# Single-residue replacements in a nanobody designed against a Vibrio AMP-binding protein

The starting design was a 116-residue nanobody (VHH) modelled against an AMP-binding protein from Vibrio, possibly a single domain of it. Nothing was tested at the bench: all structures and effects on binding were computed.

Target sequence: MAFCVDNIAKAPWKYWAQTSPFSIALKTSTEVLNWQQLSKRIDQYTHYLNDLGVTRGDVLTLVGKNQVETLLFYLASKQLGALAALTMEQPLDKLQGKLATLYRPDPTRFIWFSQECASTFSEHDIQKLKATLLSPPVV

Starting design: EVKLVESGGGLVQPGGSLRLSCAASGSTIIILIMGWYRQTPGKQRDLVADIGYFGSTNYGDSVKGRFTISRDNTKNTVYLQMNSLKPEDTAVYYCYGSRNADSEYWGQGTQVTVSS

The predicted pose of the binder on its target:
């Protein structure tokens, strides 16, 4: 998935949503978003994370193959001053060890699994992690 | 903070049915595992049933086939349908929730009594 948003300002997607709202901003194998749509979804994700108490310095770990939600979580977390760590799918014991050491001194507080990746873990296995599970907000 | 609010307990005849509900409020945080434990005086709390956010279920051996757990994630609510109730099902039933390894939540308990 190609990342078309240029980070020349704090929130360039807001500028493009105002200036060229219907121009294509993001195209993937499964969806096409114009700037207005992309900006609105980033705001929805930011609001969701804010309601969960995500704040400056928190670590969010995004596990699995990149998809639109990965970008949305990444940009929303950045707006809140949080740190997004992208990592590949791996066995739970290795992931647990990685989560314990990634971004010291504060371990990850939040975790999201890509759709393909989520089906490979049971919730009782995920429960053993010390991170709060994220889910994409429903529109 | 997360608060678990139970409802649906009461007195019922043997062979009867009862439906417990438990709603989580106070936060939009996903509660990864929700379920029910029960306790009789002088004993530890025993698992009745639990259900994960993605739908996986566990049941205690004594309730398999009689109880059904379900969950509505849009309402953050877990339900326990209890059929074919027996006197040995009499207990205080506690709603349980777990966010992750470091966090768990308990309801205040609701009495279920199965008696003629």
């Amino acid at each position: 998935m190609a990342f078309c948003v240029d980070n020349i300002a704090k929130a360039p997607w807001k500028y493009w949503a105002q200036t060229s709202p219907f121009s294509i901003a993001l195209k993937t194998s499964t969806e096409v978003l114009n700037w207005q749509q992309l900006s609105k979804r980033i705001d929805q994700y930011t609001h969701y994370l804010n309601d969960l108490g995500v704040t400056r310095g928190d670590v969010l770990t995004l596990v699995g193959k990149n998809q639109v939600e990965t970008l949305l979580f990444y940009l929303a977390s950045k707006q809140l001053g949080a740190l997004a760590a992208l990592t590949m799918e791996q066995p739970l014991d290795k992931l647990q060890g990685k989560l314990a050491t990634l971004y010291r001194p504060d371990p990850t507080r939040f975790i999201w699994f890509s759709q393909e990746c989520a089906s490979t873990f049971s919730e009782h296995d995920i429960q053993k992690l010390k991170a709060t599970l994220l889910s994409p907000p429903v529109v | 903070e997360v608060k678990l609010v139970e409802s649906g307990g009461g007195l019922v005849q043997p062979g009867g049915s009862l439906r417990l509900s438990c709603a989580a409020s106070g936060s939009t945080i996903i509660i990864l595992i929700m379920g029910w434990y029960r306790q009789t005086p002088g004993k530890q709390r025993d698992l009745v049933a639990d259900i994960g956010y993605f739908g996986s279920t566990n049941y205690g051996d004594s309730v398999k086939g009689r109880f059904t757990i379900s969950r509505d994630n849009t309402k953050n609510t877990v339900y326990l349908q209890m059929n074919s109730l027996k006197p040995e099902d009499t207990a205080v039933y506690y709603c349980y929730g777990s966010r992750n390894a470091d966090s768990e939540y308990w309801g205040q308990g609701t009495q279920v009594t199965v008696s003629s």

Residues were numbered sequentially along each chain, not by an antibody scheme. The nanobody sat on a target helix bearing Glu123, His124 and Gln127, and on the following loop, Leu129 to Ser135. CDR1 lay across both and reached target Leu52, CDR2 hydrogen-bonded to Glu123 and His124, and CDR3 followed the helix end into the loop. Each mutant was made from, and compared with, the best design so far, the incumbent.

## p.Ala101Tyr

Predicted affinity was lower with p.Ala101Tyr in CDR3. The alanine had made backbone-to-backbone hydrogen bonds with target Gln127 and Leu129 and rested against Lys128. The mutant could not be placed reliably, but so close a backbone approach probably left little room for an aromatic ring.

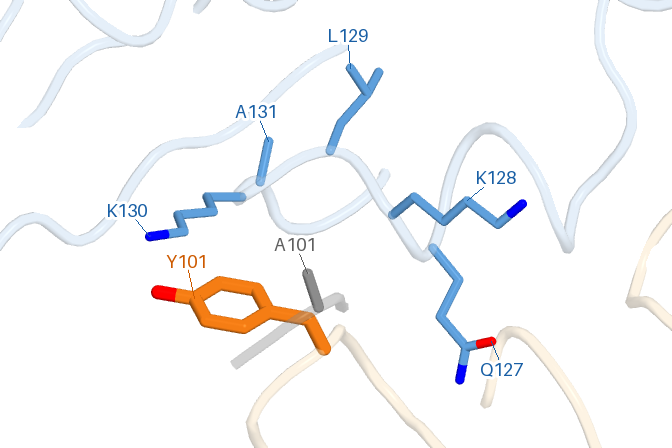
Close-up of p.Ala101Tyr with target Gln127 to Ala131, showing the old side chain in gray, the new one in orange and target residues in blue. Throughout, dashed lines are the polar contacts of just the one model drawn; a bond that most other predictions lack is treated as absent in the text.

## p.Asn58Asp

The CDR2 replacement p.Asn58Asp left predicted affinity about the same and was not retained. Asparagine had hydrogen-bonded to target His124, whereas aspartate made no lasting contact, suggesting that this bond contributed little.

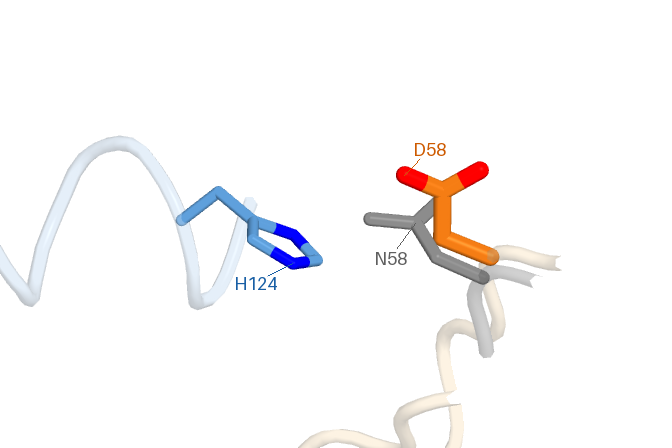
The p.Asn58Asp replacement with target His124.

## p.Ala101Pro

The p.Ala101Pro mutant came out far behind in the prediction, and its binding geometry was uncertain. Proline lacks an amide hydrogen and constrains the main chain, so it probably could not reproduce alanine's backbone pairing with target Gln127 and Leu129.

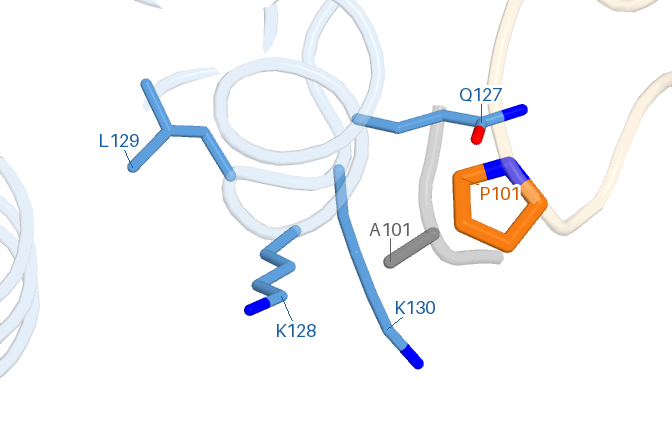
The p.Ala101Pro replacement with target Gln127 to Lys130.

## p.Asn100Ile

In CDR3, p.Asn100Ile was predicted to diminish binding greatly. Asparagine had lain against target Ala131, and no dependable arrangement emerged for isoleucine. A branched, nonpolar side chain may have fitted poorly beside the loop's polar backbone.

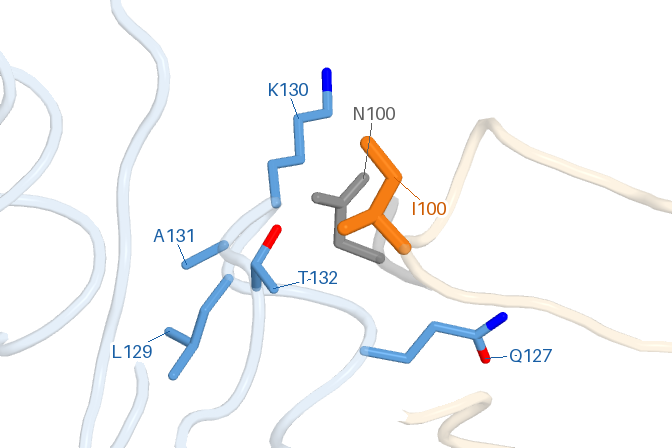
The p.Asn100Ile replacement with target Gln127 and Leu129 to Thr132.

## p.Ile33Tyr

With p.Ile33Tyr in CDR1, the nanobody was predicted to bind more weakly. Isoleucine had fitted against Glu123, His124 and Gln127 on the target helix. The mutant's position was unresolved, though the longer, rigid tyrosine may have crowded that surface.

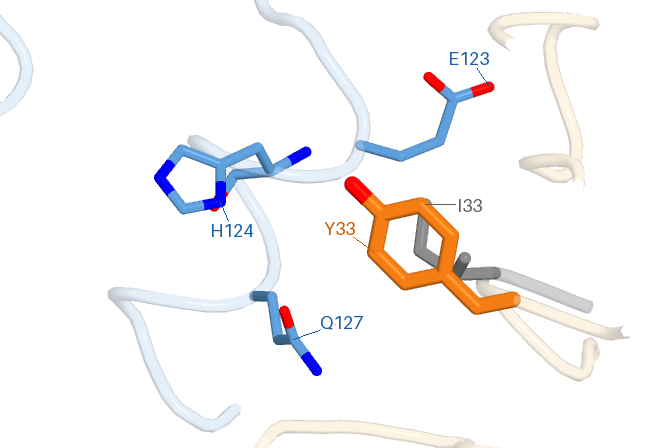
The p.Ile33Tyr replacement with target Glu123, His124 and Gln127.

## p.Ser98Gly

The predicted effect of p.Ser98Gly in CDR3 was positive, and this mutant became the incumbent. Serine had touched and hydrogen-bonded to target Gln127, which glycine only grazed. Elsewhere, binder Ser56 gained a backbone hydrogen bond to target Glu123, and binder Ala101 met target Lys130. Removing the side chain may have let the nanobody settle more snugly, outweighing the lost bond.

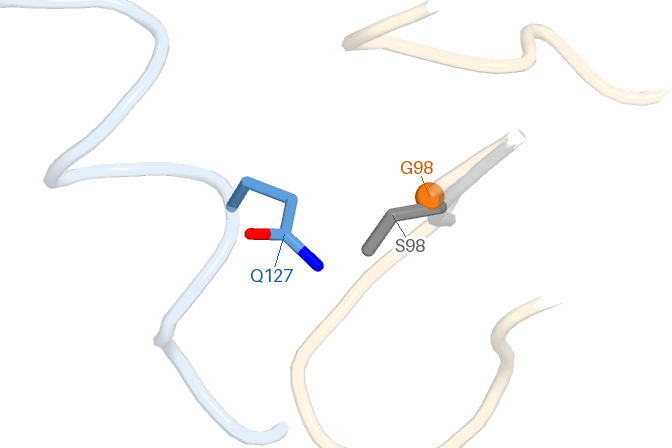
The p.Ser98Gly replacement with target Gln127.

## p.Gly55Glu

Predicted binding was essentially unchanged by p.Gly55Glu in CDR2, so glycine stayed. Its backbone had hydrogen-bonded to target Glu123; glutamate hardly reached that residue, and the backbone bond from binder Ser56 also disappeared. The contacts did not explain why these losses were tolerated.

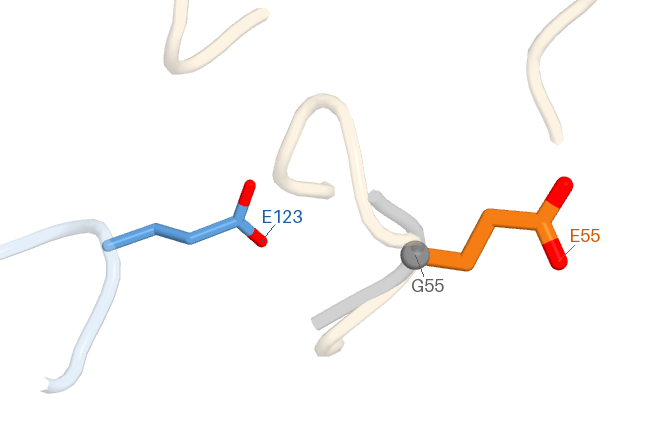
The p.Gly55Glu replacement with target Glu123.

## p.Ile30Val

The CDR1 mutant p.Ile30Val came out ahead in the prediction and took over as the incumbent. In the preceding model, isoleucine had leaned on target Ser135, whereas valine lay against Leu133, a nonpolar partner. Binder Tyr53 gained a hydrogen bond to Ser135, and binder Asn100 one to the backbone of target Ala131. A shorter side chain plausibly made room for the loop to engage these neighbors.

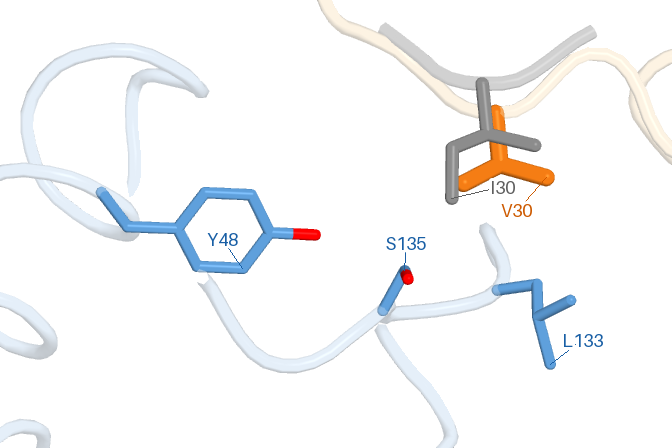
The p.Ile30Val replacement with target Tyr48, Leu133 and Ser135.

## p.Val30Ser

The p.Val30Ser replacement made no appreciable difference to predicted affinity, and valine was kept. Serine gave up valine's contact with target Leu133; binder Phe54 also lost Leu133, and binder Tyr53 lost target Ser135. In exchange, binder Leu32 reached Leu133, while the backbone of binder Asn100 and binder Glu104 formed hydrogen bonds to target Gln127. These shifts apparently balanced out, suggesting that small size mattered more here than nonpolar character.

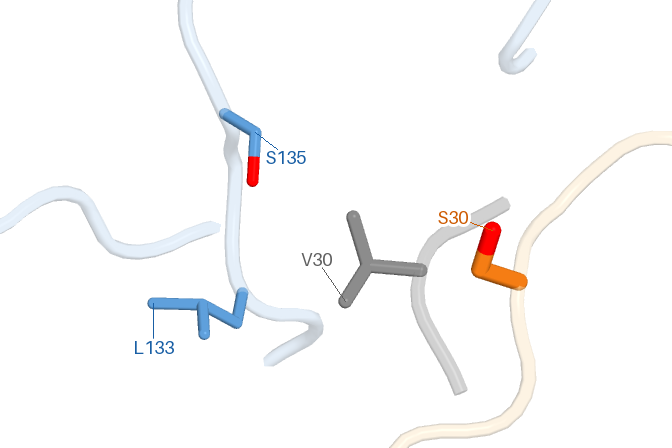
The p.Val30Ser replacement with target Leu133 and Ser135.

## p.Leu32Phe

Predicted affinity was much lower for p.Leu32Phe in CDR1. Leucine had nestled against target Glu123, Ile126 and Gln127. The mutant yielded no trustworthy model of the complex, but the ring was probably too bulky for this patch of helix.

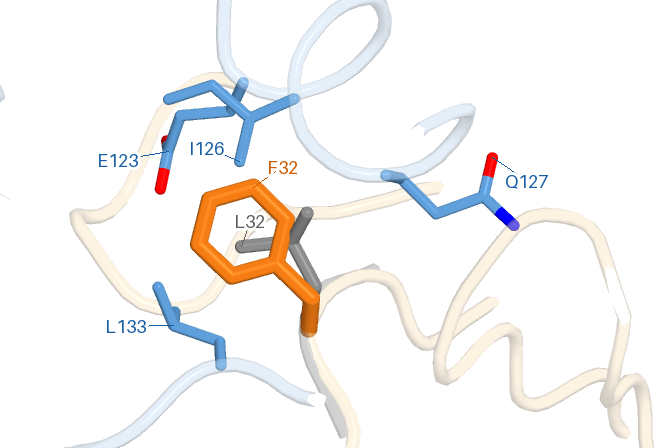
The p.Leu32Phe replacement with target Glu123, Ile126, Gln127 and Leu133.

## p.Asn100Gln

A large negative effect was predicted for p.Asn100Gln. In the incumbent, asparagine lay against target Ala131 and hydrogen-bonded to its backbone and to Thr132. Glutamine kept the amide but added a methylene, and the complex could not be modelled with confidence. Together with the isoleucine result, this suggested that both polarity and reach mattered.

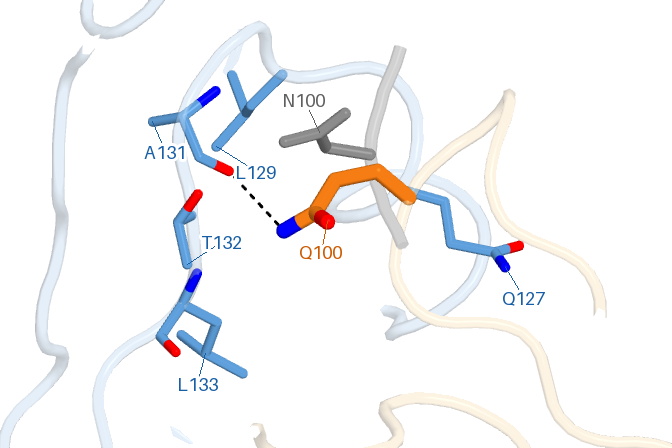
The p.Asn100Gln replacement with target Gln127, Leu129 and Ala131 to Leu133.

## p.Phe54Lys

The CDR2 mutant p.Phe54Lys was predicted to bind far more weakly. Lysine preserved phenylalanine's backbone hydrogen bond and packing with target Glu123, but not its contact with Leu133. Binder Val30 lost Leu133 too, and binder Tyr53 parted from target Ser135. The ring seemed to support a nonpolar cluster, for which a positive charge near Glu123 was no substitute.

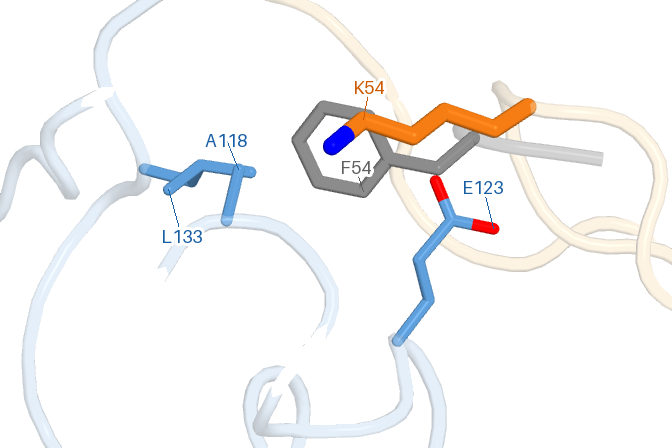
The p.Phe54Lys replacement with target Ala118, Glu123 and Leu133.

## p.Ile29Glu

In the prediction, p.Ile29Glu in CDR1 fell well behind the incumbent. Glutamate still touched target Leu52, as isoleucine had, but binder Val30 lost its contact with target Leu133. The likely cost was a charge pressed against a nonpolar side chain, which offers nothing to replace displaced water.

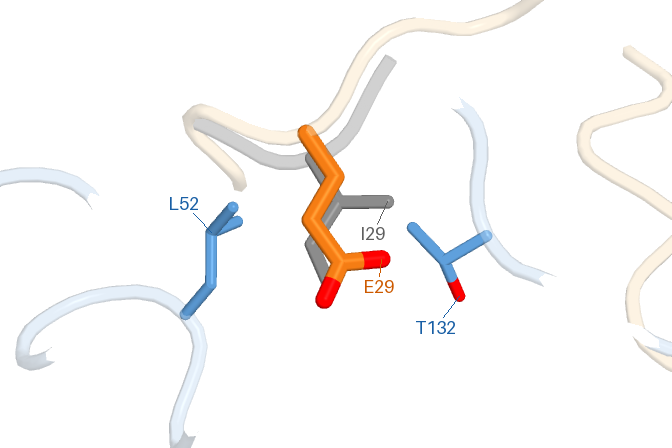
The p.Ile29Glu replacement with target Leu52 and Thr132.

## p.Asp50Thr

The replacement p.Asp50Thr in CDR2 was predicted to diminish binding. Aspartate had hydrogen-bonded to target His124, while threonine found no stable partner, and binder Tyr53 stopped packing against target Ser135. The shorter, neutral side chain was probably a poorer match for the histidine than a carboxylate.

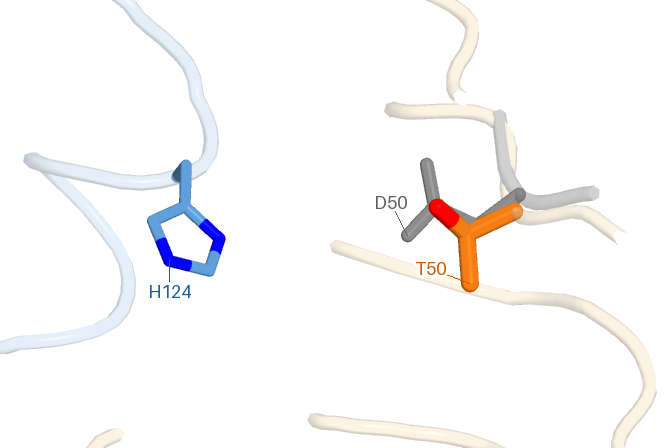
The p.Asp50Thr replacement with target His124.

## p.Leu32Val

With p.Leu32Val, the nanobody was predicted to bind more tightly, making this mutant the incumbent. Valine retained leucine's contacts with target Glu123, Ile126 and Gln127 and added Leu133. Consistent with the phenylalanine result, the site appeared cramped, and a compact side chain may have let helix and loop both approach.

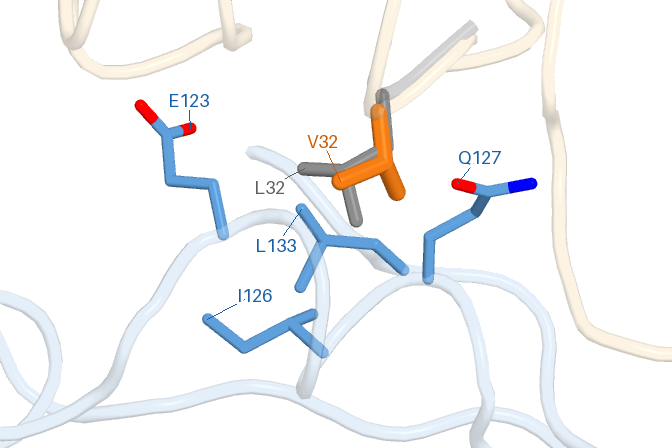
The p.Leu32Val replacement with target Glu123, Ile126, Gln127 and Leu133.

## p.Gly98Thr

The predicted effect of p.Gly98Thr was strongly negative. Threonine packed against and hydrogen-bonded to target Gln127, which glycine had scarcely touched. However, binder Tyr96 lost its hydrogen bond to Gln127, and binder Ser56 its backbone bond to target Glu123. As with serine, a side chain here seemed to gain a local bond at the expense of the wider fit.

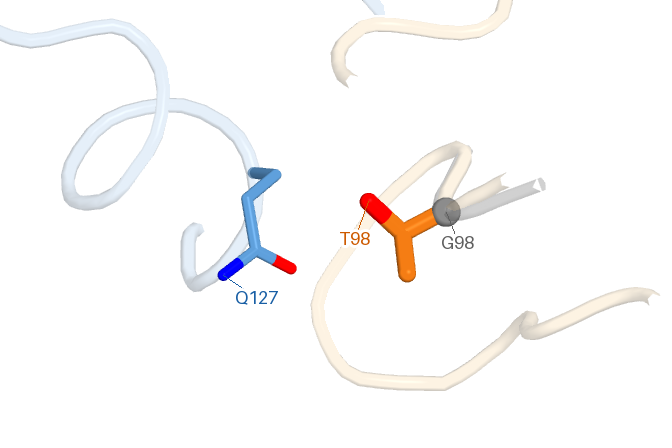
The p.Gly98Thr replacement with target Gln127.

## Final design and preferences of the target

The best design carried p.Ile30Val/p.Leu32Val/p.Ser98Gly. Its predicted affinity was much higher than that of the starting design, and its interface was modelled with moderate confidence.

Final design: EVKLVESGGGLVQPGGSLRLSCAASGSTIVIVIMGWYRQTPGKQRDLVADIGYFGSTNYGDSVKGRFTISRDNTKNTVYLQMNSLKPEDTAVYYCYGGRNADSEYWGQGTQVTVSS

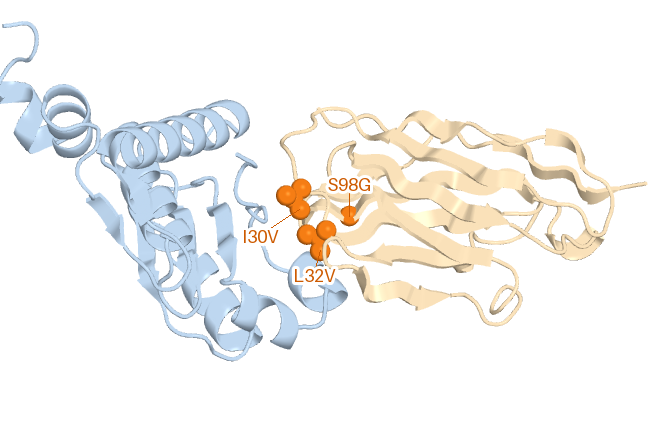
The whole final complex, with the target in pale blue, the binder in pale orange and the side chains changed by p.Ile30Val/p.Leu32Val/p.Ser98Gly as orange spheres.

The predictions favored a close fit, and every retained replacement made a side chain smaller. On the nonpolar side of the interface, they favored binder Ile29 against target Leu52, binder Phe54 and a compact Val32 bridging the helix and target Leu133, and Ile33 on the helix. Position 30 did best when small, with valine and serine comparable.

On the polar side, the predictions favored binder Asp50 facing target His124 and binder Asn100 beside target Ala131 and Thr132. CDR3 fared best with glycine at 98, leaving target Gln127 to binder Tyr96, and alanine at 101 for backbone pairing. CDR2 also hydrogen-bonded to target Glu123, although binder positions 55 and 58 each tolerated the acidic residue tried.

The predictions argued against aromatic bulk at binder positions 32, 33 and 101, proline at 101, glutamate at 29, lysine at 54, a longer or nonpolar residue at 100, and threonine at 50. They also disfavored serine or threonine at 98, even though each formed a hydrogen bond to the target.